A lone phenylalanine was the only aromatic residue in the binding site of this target, an ANTAR domain-containing protein from Actinomycetes. The site also took in a long helix bearing alanine, valine and leucine side chains.

Target sequence: MSDADEVAPDGRMAQAQLDLAAARAQVEELGRALQSSRQIGMAMGILMERHRLAPDRAFQVLKQMSQRRNVKLREVADAIVEPGSAAPA

Starting minibinder, 63 residues: MSYKLSEEEIERYLFAFMRMGLNPEAFLELLQEDFEPKDAPDVVRQIIKFARKNFPDDDLPFQ

At the start, the binder's three helices gathered around Ala23, Val27, Leu30 and Leu34 of the long target helix, while binder Phe15 and Phe55 reached that phenylalanine, target Phe59. All structures, and every gain or loss of binding, were computed predictions that no measurement confirmed. Each design was built on and compared with the best so far, called the parent sequence.

The first design combined Phe17→Leu, Leu22→Glu, Glu25→Arg and Leu28→Ile, and was predicted to bind worse. In the parent sequence, Phe17 had covered target Val27, Leu30, Gly31 and Leu34, and binder Glu25 had formed a salt bridge with target Arg24. Shrinking that cover and setting arginine against arginine were plausible costs, but the new binder could not be placed reliably enough to tell.

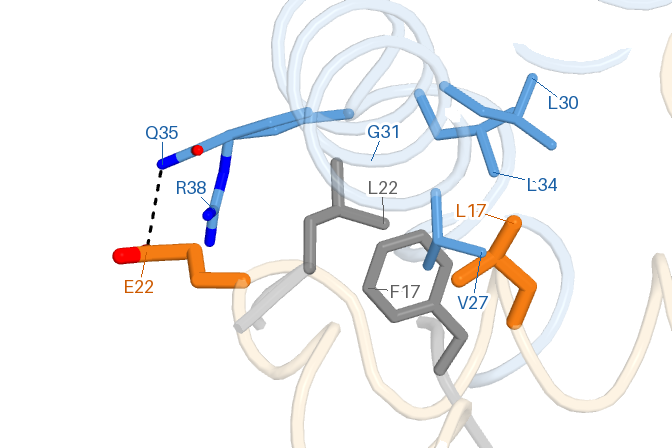
Phe17→Leu and Leu22→Glu near target Val27, Leu30, Leu34 and Gln35, with old side chains gray, new ones orange and target residues blue. Throughout, dashed lines are the polar contacts of just the one model drawn; some don't hold up in repeat predictions, and the text doesn't count them.

Gly21→Glu, Ala40→Leu, Ile48→Thr and Pro56→Gly together were predicted to improve binding. The edited residues explained little: in helix 3, Thr48 only grazed target Gln26 and Leu30, where isoleucine had rested firmly. Elsewhere, binder Phe55 gained a backbone hydrogen bond to target Ser37, and binder Pro61 settled against target Asn70 and Val71, suggesting a better-seated tail. All four edits were carried forward.

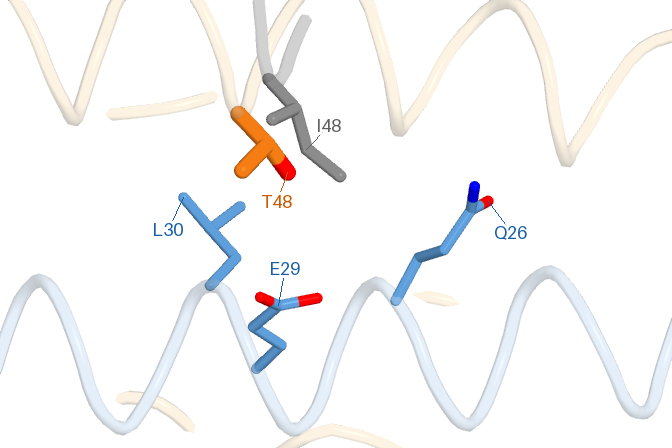
Ile48→Thr beside target Gln26, Glu29 and Leu30.

With Glu11→Val and Pro41→Ala, the design was predicted to bind far better. In helix 1, Glu11 had touched target Phe59 and paired with target Lys63. Valine gave up the salt bridge but lay against target Pro55, Asp56 and Phe59, so a compact nonpolar group probably suited this patch better than a charge. In helix 3, Ala41 kept target Ala22 and Ala23 but left Asp19. Both edits entered the parent sequence, their separate shares unknown.

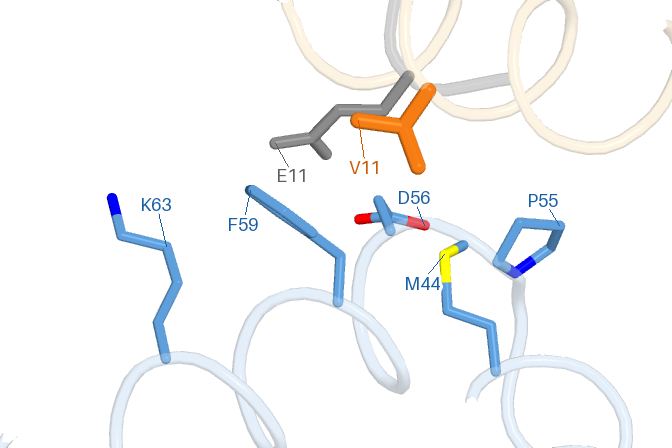
Glu11→Val among target Met44, Pro55, Asp56, Phe59 and Lys63.

The predicted effect of Glu36→Asn with Phe50→Val was negative. Binder loop position 36 made no lasting target contact in either form. In helix 3, Phe50 had leaned on target Phe59, which valine failed to reach, making the lost aromatic contact the likelier cause. Neither edit was kept.

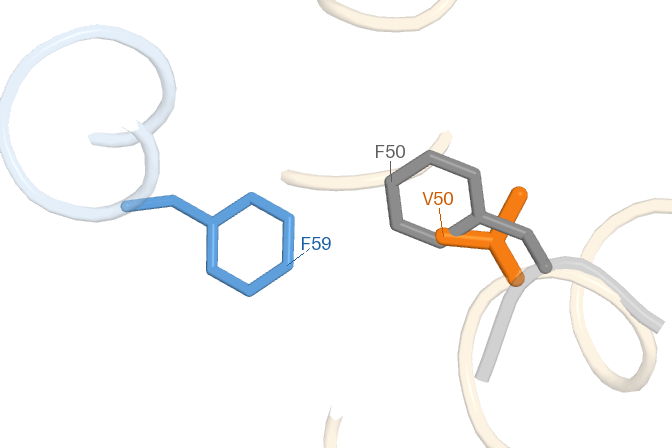
Phe50→Val and target Phe59.

Glu8→Ser and Met18→Ser, both in helix 1, were predicted to weaken binding. Ser8 replaced a like-charge encounter with target Asp56 by a hydrogen bond, normally a welcome exchange. However, binder Met18 had spanned target Leu34 and Gly41, and serine merely brushed the glycine, while binder Phe15 lost target Met44. The missing nonpolar contact apparently outweighed the new bond, and the pair was dropped.

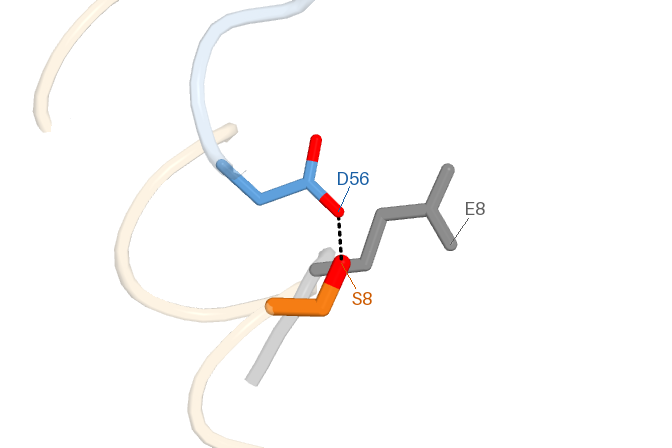
Glu8→Ser next to target Asp56.

Pro37→Gln with Leu40→Phe, early in helix 3, was predicted to be tolerated. Gln37 stayed against target Leu20 and added a hydrogen bond to the backbone of target Ala16. Binder Phe40 met target Ala23 just as leucine had. A polar contact at the rim competes with water, which may explain the lack of gain, and the parent sequence stood.

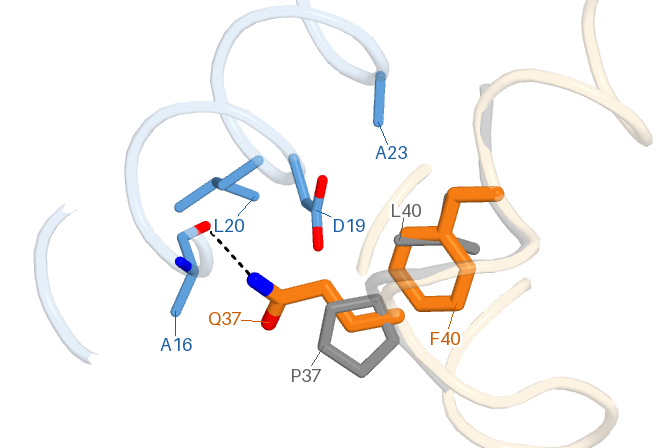
Pro37→Gln and Leu40→Phe along target Ala16, Asp19, Leu20 and Ala23.

Phe27→Met and Lys38→Glu left predicted binding about the same. In helix 2, Met27 retained target Val27 and also reached Leu30, but binder Leu14 lost that leucine and binder Phe17 lost target Val27 and Gly31. Contacts seemed to be redistributed more than added. Binder position 38 only skimmed target Asp19 with either charge. The edits were not adopted.

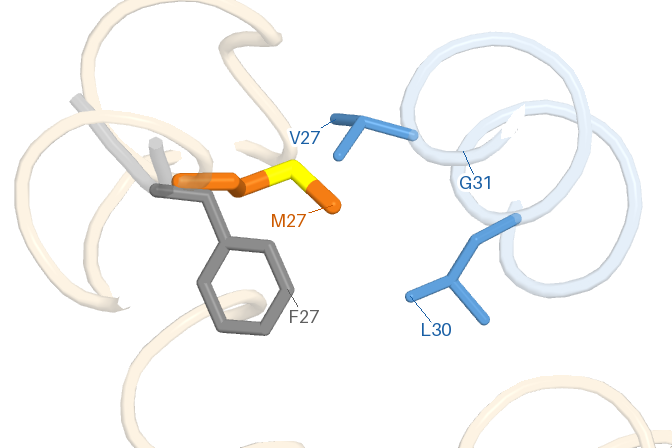
Phe27→Met facing target Val27, Leu30 and Gly31.

Val11→Ala with Leu28→Ile was predicted to be severely damaging and was discarded. Binder Ala11 lost valine's hold on target Pro55, Asp56 and Phe59. In helix 2, Ile28 kept leucine's partners, target Ala23, Arg24 and Val27, although the salt bridge from binder Glu25 to that arginine disappeared. The shortened side chain at position 11 was the stronger suspect.

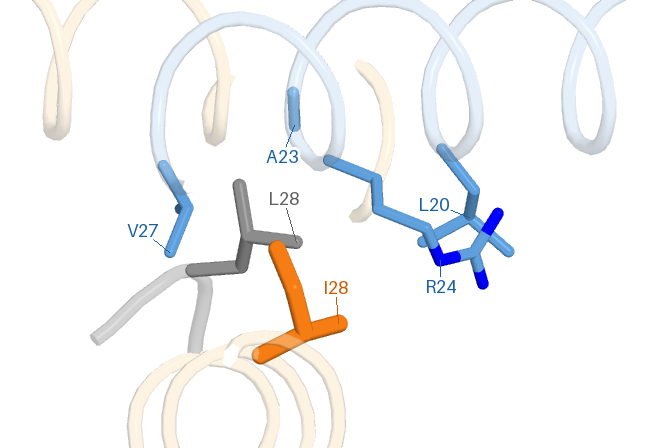
Leu28→Ile near target Leu20, Ala23, Arg24 and Val27.

For Glu8→Phe, Phe15→Trp, Leu22→Gln and Val44→Met, the predicted effect was neutral. In helix 1, Trp15 kept target Met44, Gly45, Met48 and Pro55 and extended to Gly41, suggesting room for a larger ring. Binder Met44 preserved valine's contacts, whereas Gln22 loosened the binder loop's grip on target Gly31 and Leu34. Gains and losses may have cancelled, and the parent sequence was retained.

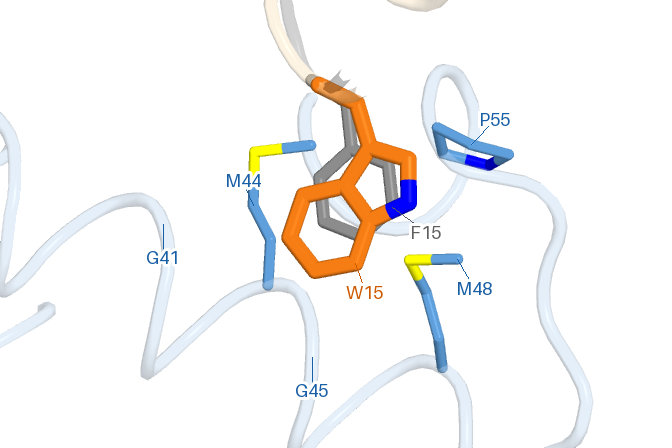
Phe15→Trp with target Gly41, Met44, Gly45, Met48 and Pro55.

Pairing Val11→Ala with Phe27→Tyr was predicted to impair binding greatly. Binder Tyr27 still met target Val27, but binder Ala11 reached only target Pro55, and binder Glu8 slipped off target Asp56. Two large setbacks now shared the alanine, which pointed to a need for valine's extra bulk, although the edit was never tested alone. This design was set aside.

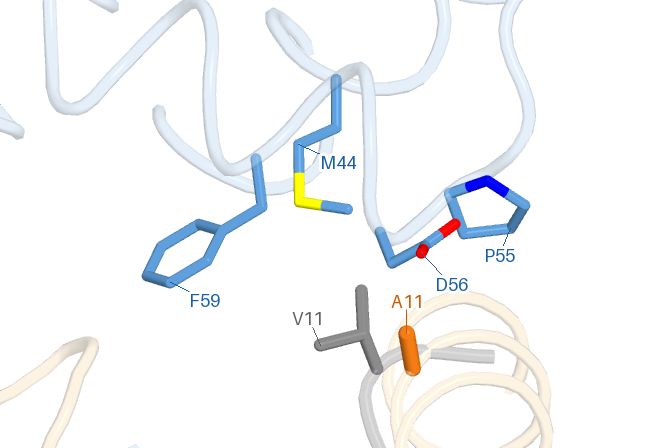
Val11→Ala among target Met44, Pro55, Asp56 and Phe59.

A design carrying Met18→Arg, Phe50→Tyr, Asn54→Asp and Asp57→Gln was predicted to bind far worse and went no further. Binder Arg18 formed hydrogen bonds to target Ser37 and the backbone of target Leu34 and Arg38, yet these may not have repaid the cost of confining a charge where methionine had been. Binder Asp54 lost asparagine's hydrogen bond to target Lys63, and binder Tyr50 and Val11 both parted from target Phe59.

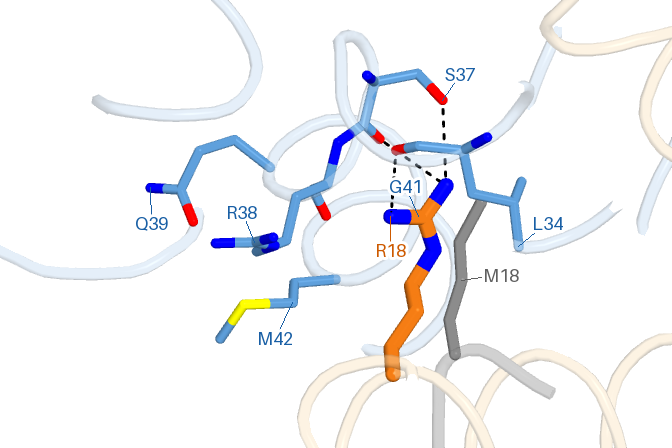
Met18→Arg beside target Leu34, Ser37, Arg38 and Gly41.

Phe15→Tyr and Ile47→Leu were predicted to strengthen binding, and both joined the parent sequence. Binder Tyr15 occupied the same surface as phenylalanine, formed by target Met44, Gly45, Met48 and Pro55, and in helix 3 Leu47 stayed on target Leu30. A subtly better fit was possible, but the unchanged partners did not explain the gain.

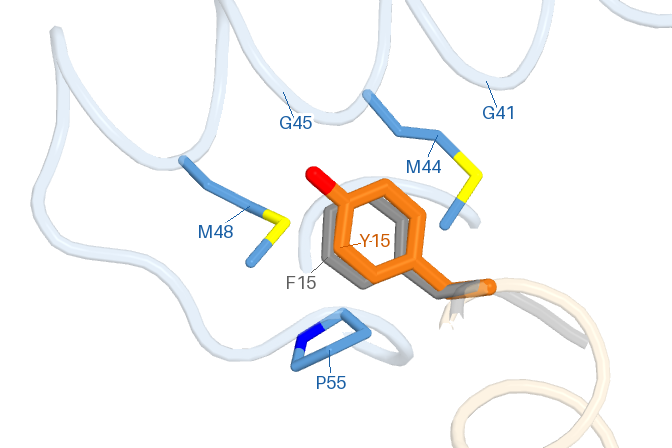
Phe15→Tyr with target Gly41, Met44, Gly45, Met48 and Pro55.

Phe17→Thr, Leu28→Trp, Lys38→Thr and Asp57→Gln had a strongly negative predicted effect. In helix 1, Thr17 held only target Leu34, giving up Val27, Leu30 and Gly31, although binder Trp28 did reach the valine. In the binder's tail, Gln57 lost aspartate's hydrogen bond to target Ser36 and salt bridge with target Arg74. As in the first design, removing the ring at binder position 17 probably contributed. None of the edits was kept.

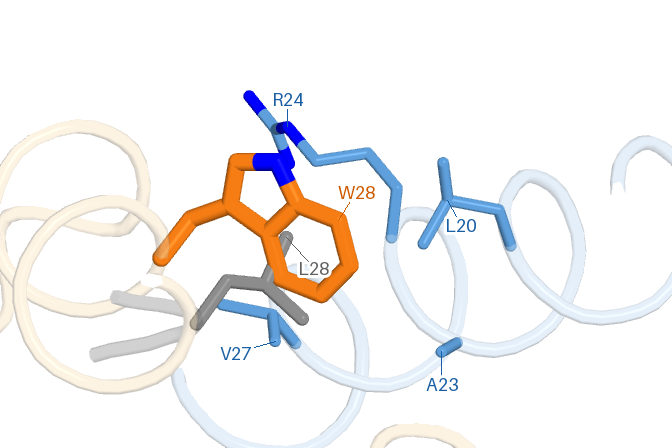
Leu28→Trp near target Leu20, Ala23, Arg24 and Val27.

Phe27→Ile with Pro37→Val was predicted to impair binding, leaving the parent sequence in place. Binder Ile27 still touched target Val27, and binder Val37 added target Asp19 to Leu20. Binder Phe17 lost target Val27 and Gly31, but the same loss had been tolerated alongside Phe27→Met. Methionine's added reach to target Leu30 may have supplied compensation that isoleucine lacked.

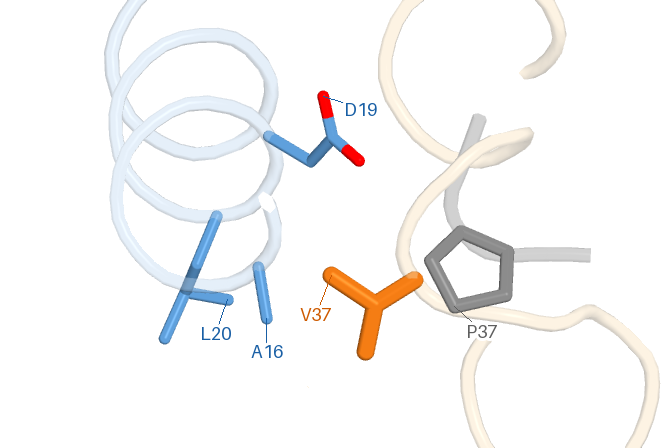
Pro37→Val beside target Ala16, Asp19 and Leu20.

Phe50→Tyr and Asp57→Trp were predicted to be tolerated, with no gain to carry forward. This time binder Tyr50 stayed against target Phe59. Binder Trp57 traded the polar links to target Ser36 and Arg74 for nonpolar contact with target Leu30 and Ala33, suggesting that those links were replaceable when something else took their place.

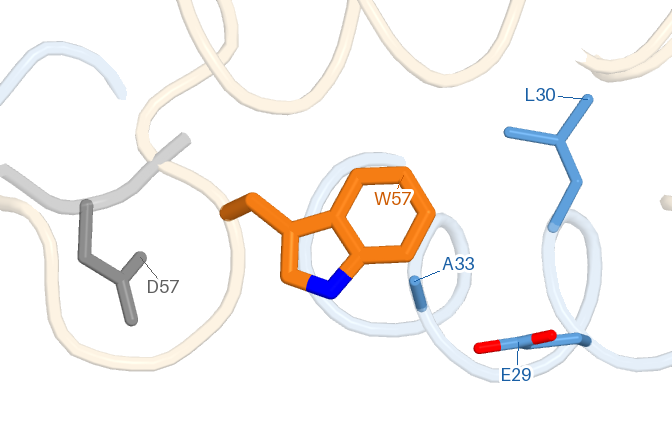
Asp57→Trp near target Glu29, Leu30 and Ala33, with the old binder laid onto the new pose.

Tyr15→Gln with Thr48→Met was predicted to weaken binding sharply. Binder Gln15 kept target Met44 and Met48 but no longer covered target Gly45 and Pro55. Glycine leaves a shallow hollow on a helix, which a flat ring probably filled better than a flexible amide. The binder's new methionine added target Glu29 to its contact with Leu30, but this did not rescue the design, and both edits were rejected.

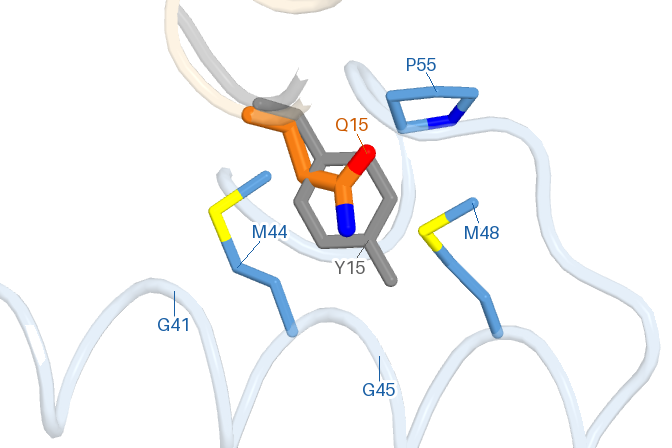
Tyr15→Gln with target Gly41, Met44, Gly45, Met48 and Pro55.

Leu22→Glu and Phe62→Arg, both outside the binder's helices, were predicted to be damaging and were not retained. Leu22 had nestled against target Gly31, Leu34 and Gln35, a surface that glutamate scarcely reached. Binder Phe62 had rested on target Gln67 and Asn70, while arginine found no stable partner. Both charged replacements may have preferred water to the target.

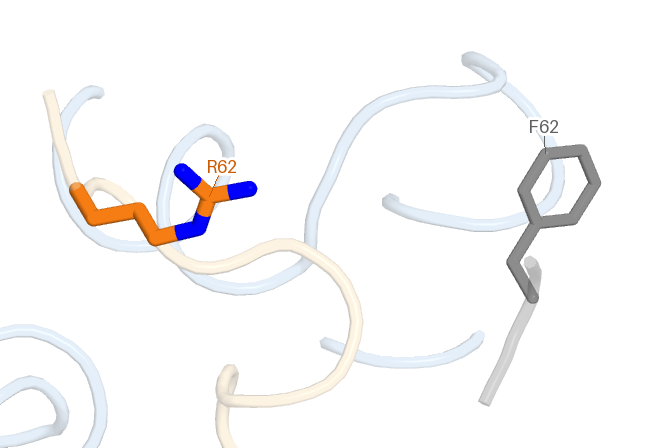
Phe62→Arg, with the old binder laid onto the new pose and no target residue near enough to be drawn.

The best design overall was the one that introduced Phe15→Tyr and Ile47→Leu, on top of Glu11→Val, Gly21→Glu, Ala40→Leu, Pro41→Ala, Ile48→Thr and Pro56→Gly. It was predicted to bind far better than the starting design, with a confidently modelled interface.

Final sequence: MSYKLSEEEIVRYLYAFMRMELNPEAFLELLQEDFEPKDLADVVRQLTKFARKNFGDDDLPFQ

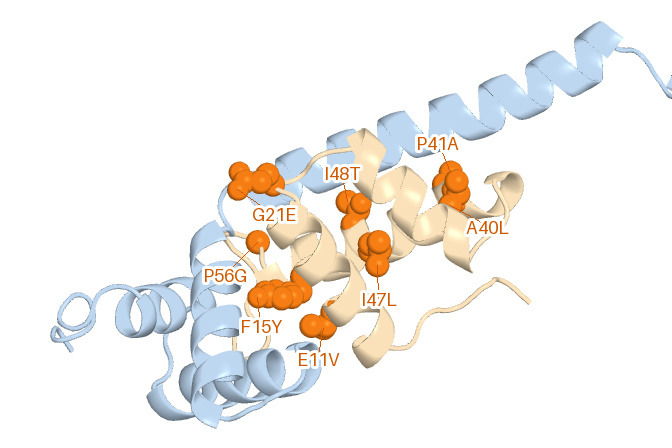
The whole final complex, with the target pale blue, the binder pale orange and side chains that differ from the start as orange spheres.

The predictions favored a binder that covered two largely nonpolar target surfaces, though every lesson was inferred from edits made in groups. The patch around target Met44, Gly45, Pro55 and Phe59 called for a compact, branched side chain such as valine at binder position 11 and aromatic rings at binder positions 15 and 50. The long target helix, from Ala23 to Leu34, was best served by binder Phe17 and Leu22, supported by nonpolar side chains at binder positions 27, 28, 44 and 47. Between the two surfaces, binder Met18 covered target Gly41, and binder Phe55 bridged target Leu34 and Phe59.

The predictions disfavored designs that shrank binder position 11 to alanine, removed the rings at 15, 17, 50 or 62, made 18 polar or charged, or put a negative charge at 22. Extra hydrogen bonds did not appear to repay lost nonpolar contact, so the predictions favored filling these surfaces closely first and adding polar contacts only where that fit was preserved.